Mutating an antibody Fv against a putative flagellar FlbD family protein

The target was a putative flagellar FlbD family protein from Bacillota, possibly a single domain of it. The binder was an antibody Fv, with each chain numbered sequentially from its first residue.

Target sequence: MIKLTKFNSQTNKKGEFVLNAEIIETIEETPDTVITLTNGKKFIVEEAMDEIVRRVMKYRRALHQF

Starting heavy and light chains: VH: QVQLVQSGAEVKKPGSSVKVSCKASGGTIRSLAISWVRQAPGQGLEWMGWIYSLLGQKNYAQKFQGRVIITADESSNTAYMELNSLKSEDTAVYYCAKVRIIFHMITLGVHLQYFDIWGQGTMVTVSS VL: DIVLTQTPLSLPVSLGDQASISCRSSQSLDSEDDSRTFHWYLQKPGQSPKLLIYKVSNRASGVPDRFSGSGSGTDFTLKISRVEAEDLGVYFCSQSYGDYSVTFGAGTKLELK

Here is the predicted structure of the unmutated complex.
């Protein structure tokens, strides 16, 4: 699980949420950071791609310690 | 904002090697996907290869396999491109550029897209 | 490798003219994931190339709305509605369709008559 931030267009506020890193299929910046899930859903997050990659790698390392 | 600053112009003899540097600021070289592109005088653009240190990935264009070495040094925040066995045809301006990518989380694969930030270029002249 | 053919190679214009540059790919650049793998760069005299249009039709930051890109499959077009002096230079198309495979067109020089 990794924490991310998305923009809520209804409130014009940024909202934090937790995402299962294992359901992320792709990440790209165009120039917004867009996450595509394995089910095809897409959403925009505030974090840069390199930060998301670092968080996922940290998550994967933690799994291997168990 | 990320900026890329390259080393100065070089004059080389055929058969020698050149190593061009590309120093990043406004970001860390480890987290940047960096590509190298060259342009011979009066010619178009030619992709040479790329590096993404965060995942330990690099690839070279087939034409340069065996002659090009692309590296990154995190302590100096600098990427390097070394081209060996220089020929007169290697006379060109060499650019480093930040590459936008699509990252595949399951395979850890990378798809290169476009170059959004370019270094100023380094002229390498190969002559006897 | 995917070959990009630009036409024309030289485009003389007067300021205020509309300009159109074509780029044709040796194979379709359409993608099932709709990733849009075609881009335009501008290289002004004495400068590095700069990103102009990415993913067919999206203007890079700071690019005026007189620039527009369009196309699909094998045929792509860059249009400038009213050429200004700052638009002069060489335009390159680029494709990023394959894994670790980037190629460029030969360039179109936009220059004053």
């Amino acid at each position: 699980m990794i924490k991310l931030t998305k923009f809520n267009s209804q409130t014009n506020k940024k909202g934090e949420f937790v995402l299962n890193a294992e359901i992320i299929e792709t990440i790209e910046e165009t120039p917004d950071t867009v996450i595509t899930l394995t089910n095809g859903k897409k959403f925009i997050v505030e974090e840069a791609m390199d930060e998301i990659v670092r968080r996922v790698m940290k998550y994967r390392r933690a799994l291997h310690q168990f | 904002q990320v900026q890329l600053v390259q080393s100065g112009a070089e004059v080389k003899k055929p058969g020698s090697s050149v190593k061009v540097s590309c120093k990043a600021s406004g970001g860390t070289i480890r987290s940047l996907a960096i590509s190298w592109v060259r342009q011979a005088p009066g010619q178009g653009l030619e992709w040479m290869g790329w590096i993404y240190s965060l995942l330990g990935q690099k690839n070279y264009a087939q034409k340069f396999q065996g002659r090009v070495i692309i590296t990154a040094d995190e302590s100096s925040n600098t990427a390097y491109m070394e081209l060996n066995s220089l020929k007169s045809e290697d006379t060109a301006v060499y650019y480093c550029a930040k590459v936008r990518i699509i990252f595949h989380m399951i395979t850890l694969g990378v798809h290169l897209q476009y170059f959004d930030i370019w270094g100023q270029g380094t002229m390498v002249t190969v002559s006897s | 490798d995917i070959v990009l053919t630009q036409t024309p190679l030289s485009l003389p214009v007067s300021l205020g003219d509309q300009a159109s540059i074509s780029c044709r790919s040796s194979q379709s650049l359409d993608s099932e994931d709709d990733s849009r793998t075609f881009h335009w760069y501008l290289q002004k005299p004495g400068q590095s190339p700069k990103l102009l249009i990415y993913k067919v039709s999206n203007r890079a930051s700071g690019v005026p709305d007189r620039f527009s890109g369009s196309g699909s499959g094998t045929d792509f077009t860059l249009k400038i509605s009213r050429v200004e002096a700052e638009d002069l230079g060489v335009y390159f198309c680029s494709q990023s369709y394959g894994d670790y495979s980037v190629t460029f067109g030969a360039g179109t020089k936009l220059e004053l008559k």

The site included a target strand running from Glu25 to Glu29, the loop residues Ile24, Thr30 and Pro31, and a helical face from Met49 to Arg60. It mixed acidic, basic and hydrophobic side chains. All structures and binding effects here were predicted by computer, with no laboratory measurement. Each trial was made from, and compared with, the best design up to that point, called the parent sequence.

The first trial changed heavy-chain histidine 104 to asparagine in CDR-H3. The starting design could not be placed reliably on the target, so the histidine had no assignable contacts. The mutation was predicted to strengthen binding and entered the parent sequence. The Fv now had a defined pose, with Asn104 against target Thr26. A compact polar amide may have suited this small polar neighbour better than a ring did.

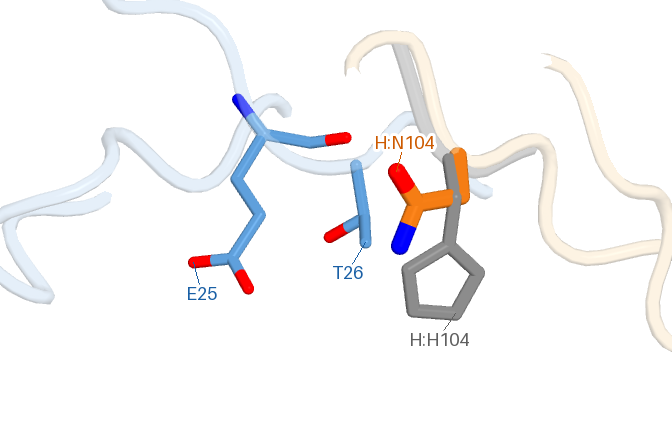
Heavy-chain histidine 104 to asparagine near target Glu25 and Thr26, with the old side chain gray, the new one orange and target residues blue. Each close-up shows one of several predicted models, with close polar atoms joined by dashes; the text counts only contacts that most of the models share.

The second trial changed heavy-chain glutamine 57 to glutamate in CDR-H2, where the glutamine made no consistent target contact. Predicted binding was weaker, the pose became uncertain, and glutamine stayed. No lost contact explained this, although added negative charge may have been unwelcome near an acid-rich site.

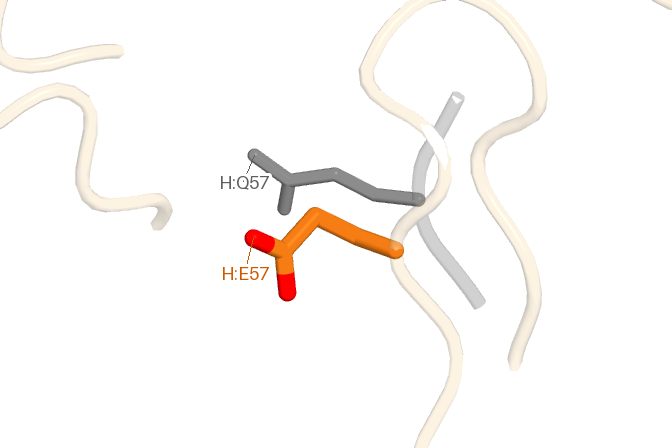
Heavy-chain glutamine 57 to glutamate, with no target residue near enough to draw.

Next came heavy-chain isoleucine 106 to threonine, at a CDR-H3 position that rested against target Glu25. This was predicted to weaken binding and was dropped. The model no longer settled on a pose. Threonine is branched like isoleucine but smaller and polar, so it may have covered the nonpolar stem of the glutamate less well.

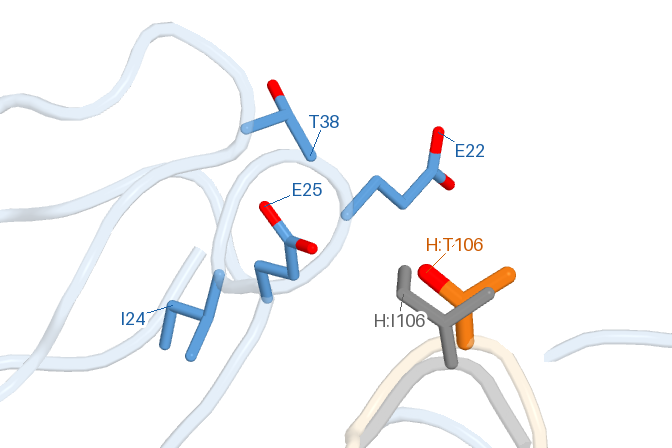
Heavy-chain isoleucine 106 to threonine beside target Glu22, Ile24, Glu25 and Thr38.

The fourth trial paired heavy-chain leucine 55 to methionine with isoleucine 106 to histidine. Leu55, in CDR-H2, grazed target Val53, while Ile106 lay on Glu25. The pair gave weaker predicted binding and no dependable pose, and neither was kept. Their effects could not be separated, but both polar replacements at 106 were consistent with a preference for an aliphatic side chain.

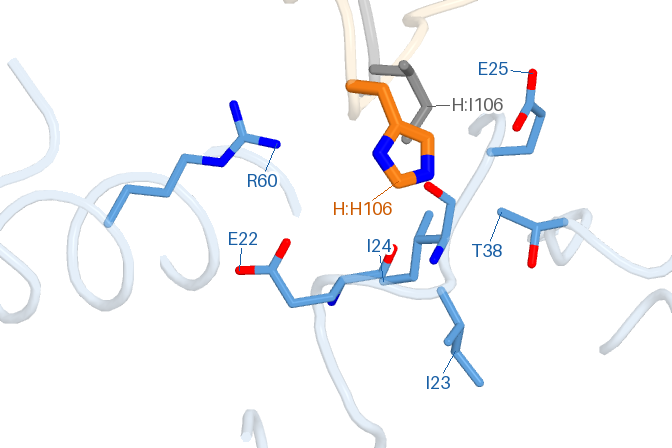
Heavy-chain isoleucine 106 to histidine among target Glu22, Ile23, Ile24, Glu25, Thr38 and Arg60.

The fifth trial changed heavy-chain serine 31 to phenylalanine in CDR-H1. The serine formed a hydrogen bond with target Asp50. Binding was predicted to weaken, so serine remained. The variant's placement was unclear, but phenylalanine has no hydroxyl to offer a carboxylate, and its ring may also have crowded the helix.

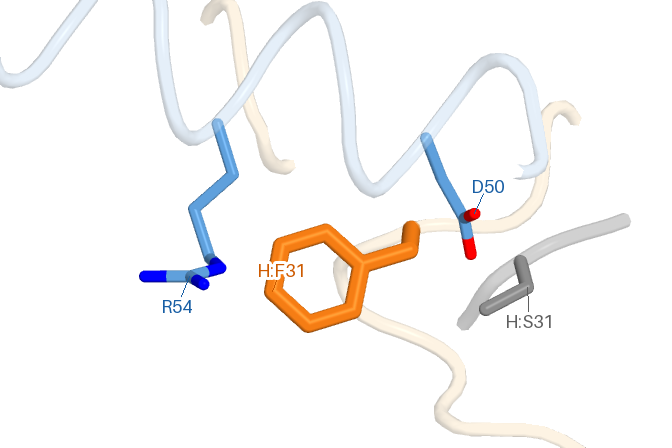
Heavy-chain serine 31 to phenylalanine near target Asp50 and Arg54.

The sixth trial combined heavy-chain methionine 105 to aspartate with tyrosine 114 to serine, both in CDR-H3. Met105 nestled against target Ile24, Ile27 and Val56, and its backbone hydrogen-bonded to the backbone of Glu25 and to Arg60. Tyr114 leaned on Thr30. Predicted binding was far weaker, and the pair was discarded. No reliable pose emerged. Putting a charge into a hydrophobic patch is usually costly, though losing the tyrosine ring could also have contributed.

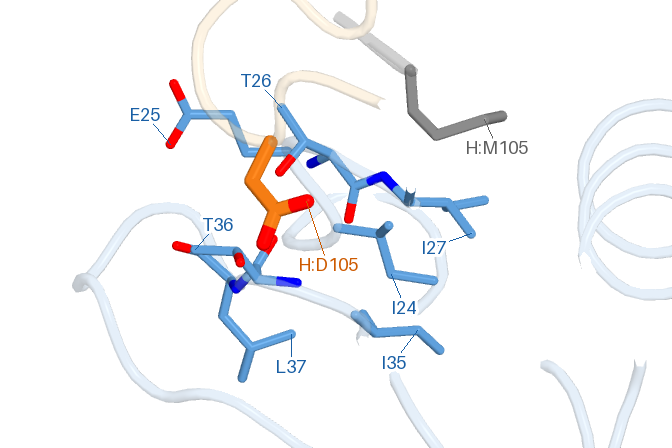
Heavy-chain methionine 105 to aspartate, overlaid on the parent pose, with target Ile24 to Ile27 and Ile35 to Leu37.

In the seventh trial, heavy-chain tyrosine 52 to phenylalanine accompanied phenylalanine 103 to tryptophan. Tyr52, in CDR-H2, only brushed target Met49. Phe103, in CDR-H3, sat against Val53 and shared a backbone hydrogen bond with Ile27. Together the mutations were predicted to weaken binding greatly and were rejected. The pose could not be resolved. Tryptophan may have been too bulky between strand and helix, but the missing hydroxyl at 52 was not tested separately.

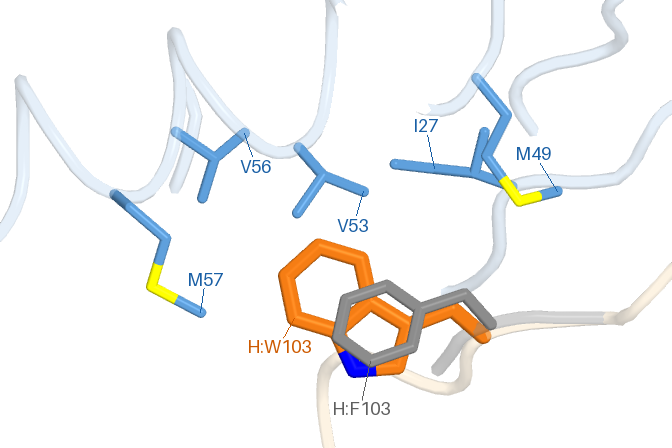
Heavy-chain phenylalanine 103 to tryptophan among target Ile27, Met49, Val53, Val56 and Met57.

The eighth trial made heavy-chain phenylalanine 103 to asparagine alone, replacing the residue that met target Val53 and the Ile27 backbone. Weaker binding was predicted, with an uncertain pose, and the parent sequence stood. Asparagine could in principle make the same backbone bond, so the likelier loss was the ring's hydrophobic packing.

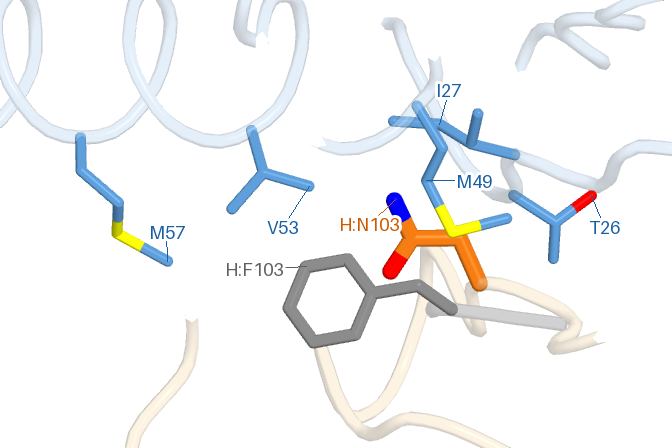
Heavy-chain phenylalanine 103 to asparagine, overlaid on the parent pose, with target Thr26, Ile27, Met49, Val53 and Met57.

The ninth trial joined heavy-chain leucine 54 to phenylalanine with phenylalanine 103 to tyrosine. Leu54, in CDR-H2, touched target Asp50, and Phe103 contacted Ile27 and Val53 as before. Predicted binding was far stronger, and both mutations passed into the parent sequence. Phe54 spread across Asp50, Val53 and Arg54 of the target helix, while Tyr103 preserved the contacts of phenylalanine. Broader helix coverage was a plausible reason, although neither mutation was tested alone.

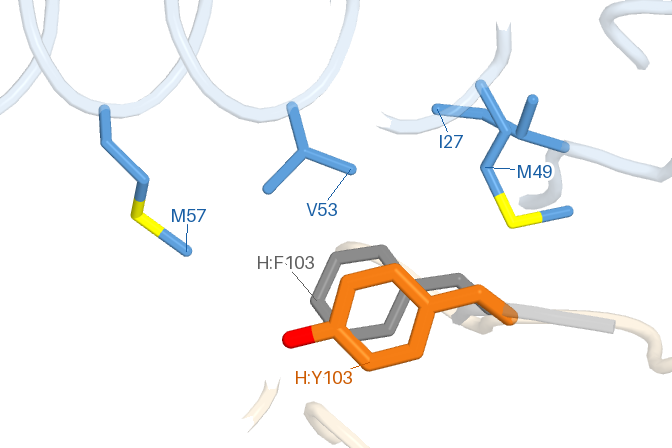
Heavy-chain phenylalanine 103 to tyrosine among target Ile27, Met49, Val53 and Met57.

The tenth trial changed heavy-chain asparagine 104 to tyrosine and methionine 105 to phenylalanine. Asn104 lay on target Thr26, and Met105 now touched Val53 alongside its earlier partners. The combination was predicted to weaken binding severely and was set aside. The Fv lost its defined placement. Adjacent rigid rings may have fitted poorly where a small amide and a flexible methionine had followed the strand.

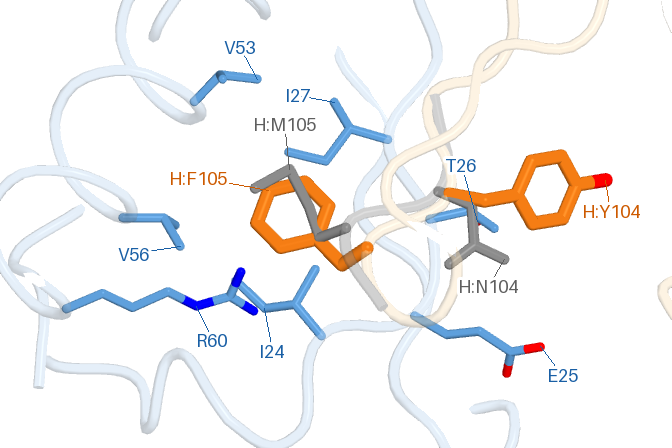
Heavy-chain asparagine 104 to tyrosine and methionine 105 to phenylalanine, with target Ile24 to Ile27, Val53, Val56 and Arg60.

The eleventh trial tested heavy-chain asparagine 104 to leucine with tyrosine 114 to proline. The original residues contacted target Thr26 and Thr30, respectively. Predicted binding was much weaker, and neither was retained. Without a trustworthy pose the cause stayed open: leucine removed a polar group, while proline restricts the backbone and could have reshaped CDR-H3.

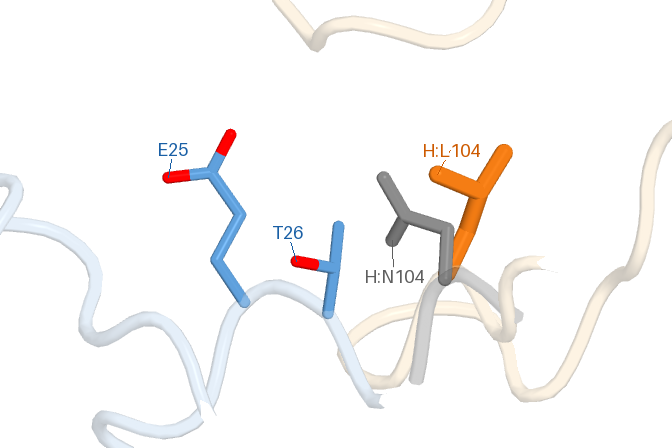
Heavy-chain asparagine 104 to leucine near target Glu25 and Thr26.

The twelfth trial changed light-chain tyrosine 54 to tryptophan, at a framework position that made only glancing contact with target Thr30. This was predicted to strengthen binding, and the variant became the parent sequence. Trp54 made fuller contact with Thr30, probably because its larger ring system reached further across the target loop.

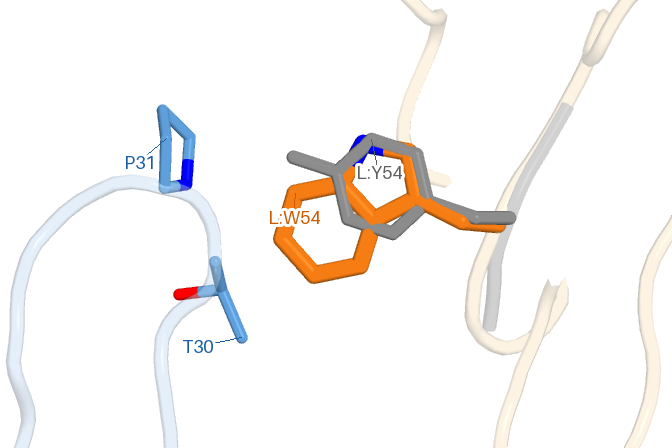
Light-chain tyrosine 54 to tryptophan beside target Thr30 and Pro31.

The thirteenth trial combined heavy-chain arginine 30 to asparagine with arginine 100 to asparagine. Arg30, in CDR-H1, had no persistent target contact. Arg100, in CDR-H3, lay against target Glu29 and Pro31 and formed a salt bridge with Glu29. Predicted binding was about the same, so the parent sequence was kept. Asn30 likewise had no lasting partner, while Asn100 hydrogen-bonded to the Glu29 backbone, perhaps offsetting the lost contacts.

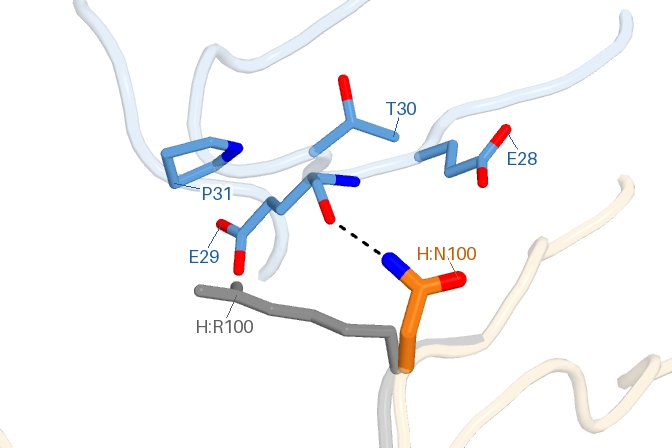
Heavy-chain arginine 100 to asparagine with target Glu28, Glu29, Thr30 and Pro31.

The fourteenth trial isolated heavy-chain arginine 100 to asparagine, replacing the residue that met target Glu29 and Pro31. Again predicted binding was essentially unchanged, and arginine stayed. Asn100 bonded to the Glu29 backbone as before, suggesting that the salt bridge was replaceable. Surface charge pairs often contribute little because water competes for both partners.

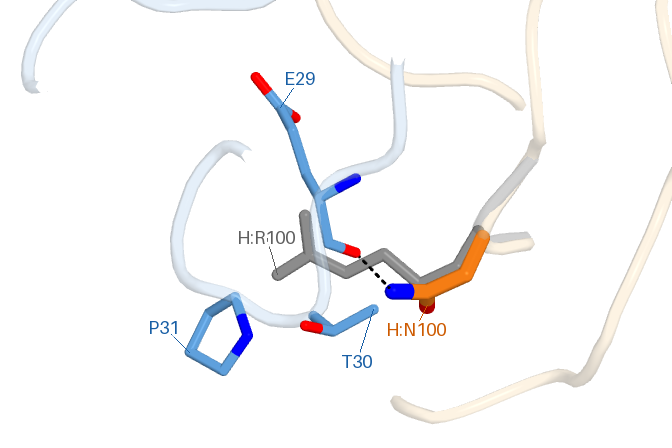
Heavy-chain arginine 100 to asparagine near target Glu29, Thr30 and Pro31.

The fifteenth trial paired heavy-chain arginine 100 to asparagine, at the Glu29 salt bridge, with light-chain serine 35 to tyrosine. Ser35, in CDR-L1, had no regular contact with the target. The pair left predicted binding about level and was not adopted. Asn100 repeated its bond to the Glu29 backbone and Tyr35 reached target Thr26, so an added contact did not necessarily bring a gain.

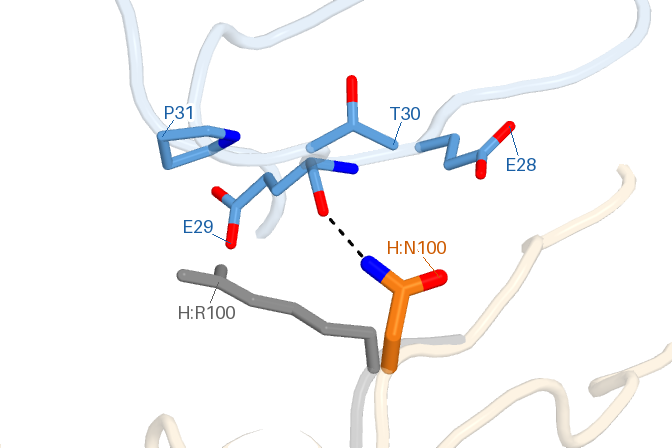
Heavy-chain arginine 100 to asparagine alongside target Glu28 to Pro31.

The sixteenth trial changed heavy-chain tyrosine 103 to serine. The tyrosine pressed against target Val53 and made the backbone bond with Ile27. Binding was predicted to be weaker, and tyrosine was retained. Ser103 kept the backbone bond but lost Val53. Elsewhere, heavy-chain Leu108 gained contact with target Met57 and Arg100 lost its packing against Glu29. As with asparagine at 103, the missing ring was the likely cost.

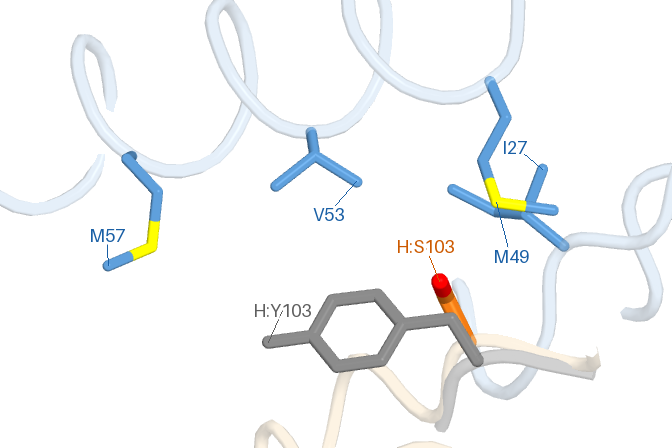
Heavy-chain tyrosine 103 to serine among target Ile27, Met49, Val53 and Met57.

The best design overall came from the twelfth trial. It carried heavy-chain Phe54, Tyr103 and Asn104 and light-chain Trp54. Its predicted binding was far stronger than that of the start, and its interface was modelled with moderate confidence.

Final heavy and light chains: VH: QVQLVQSGAEVKKPGSSVKVSCKASGGTIRSLAISWVRQAPGQGLEWMGWIYSFLGQKNYAQKFQGRVIITADESSNTAYMELNSLKSEDTAVYYCAKVRIIYNMITLGVHLQYFDIWGQGTMVTVSS VL: DIVLTQTPLSLPVSLGDQASISCRSSQSLDSEDDSRTFHWYLQKPGQSPKLLIWKVSNRASGVPDRFSGSGSGTDFTLKISRVEAEDLGVYFCSQSYGDYSVTFGAGTKLELK

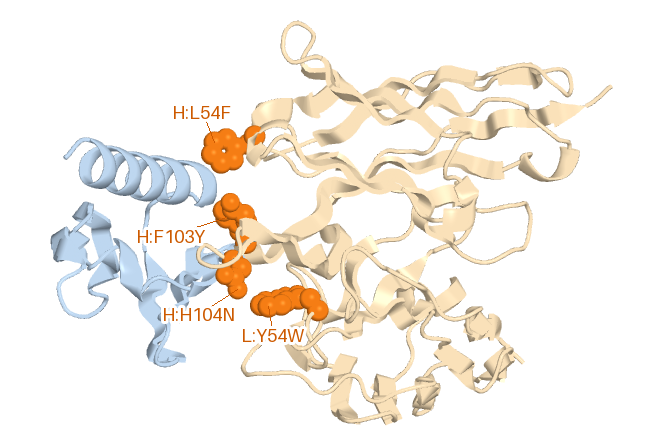
The final complex, with the target pale blue, the binder pale orange and side chains that differ from the start as orange spheres.

For this target, the predictions favored a CDR-H3 lying along the strand, with backbone hydrogen bonds from heavy-chain positions 103 and 105 to target Ile27 and Glu25. In the heavy chain they favored a single aromatic ring at 103, compact polar asparagine at 104, flexible hydrophobic methionine at 105 and aliphatic isoleucine at 106. Heavy-chain Ile101 met target Met49, Ile102 met Thr26 and Glu28, and light-chain Lys55 formed a salt bridge with Glu28, though none of these was varied.

Around that core, the predictions favored a small hydrogen-bond donor at heavy-chain 31 for target Asp50, phenylalanine at heavy-chain 54 over the helix (tested only with Tyr103), and tryptophan at light-chain 54 against Thr30. Heavy-chain 100 accepted arginine or asparagine. On the heavy chain, the changes to avoid were small polar residues at 103, threonine at 106, phenylalanine at 31 and glutamate at 57. Tryptophan at 103, tyrosine or leucine at 104, aspartate or phenylalanine at 105, histidine at 106 and loss of Tyr114 were also disfavored, but only in paired mutations.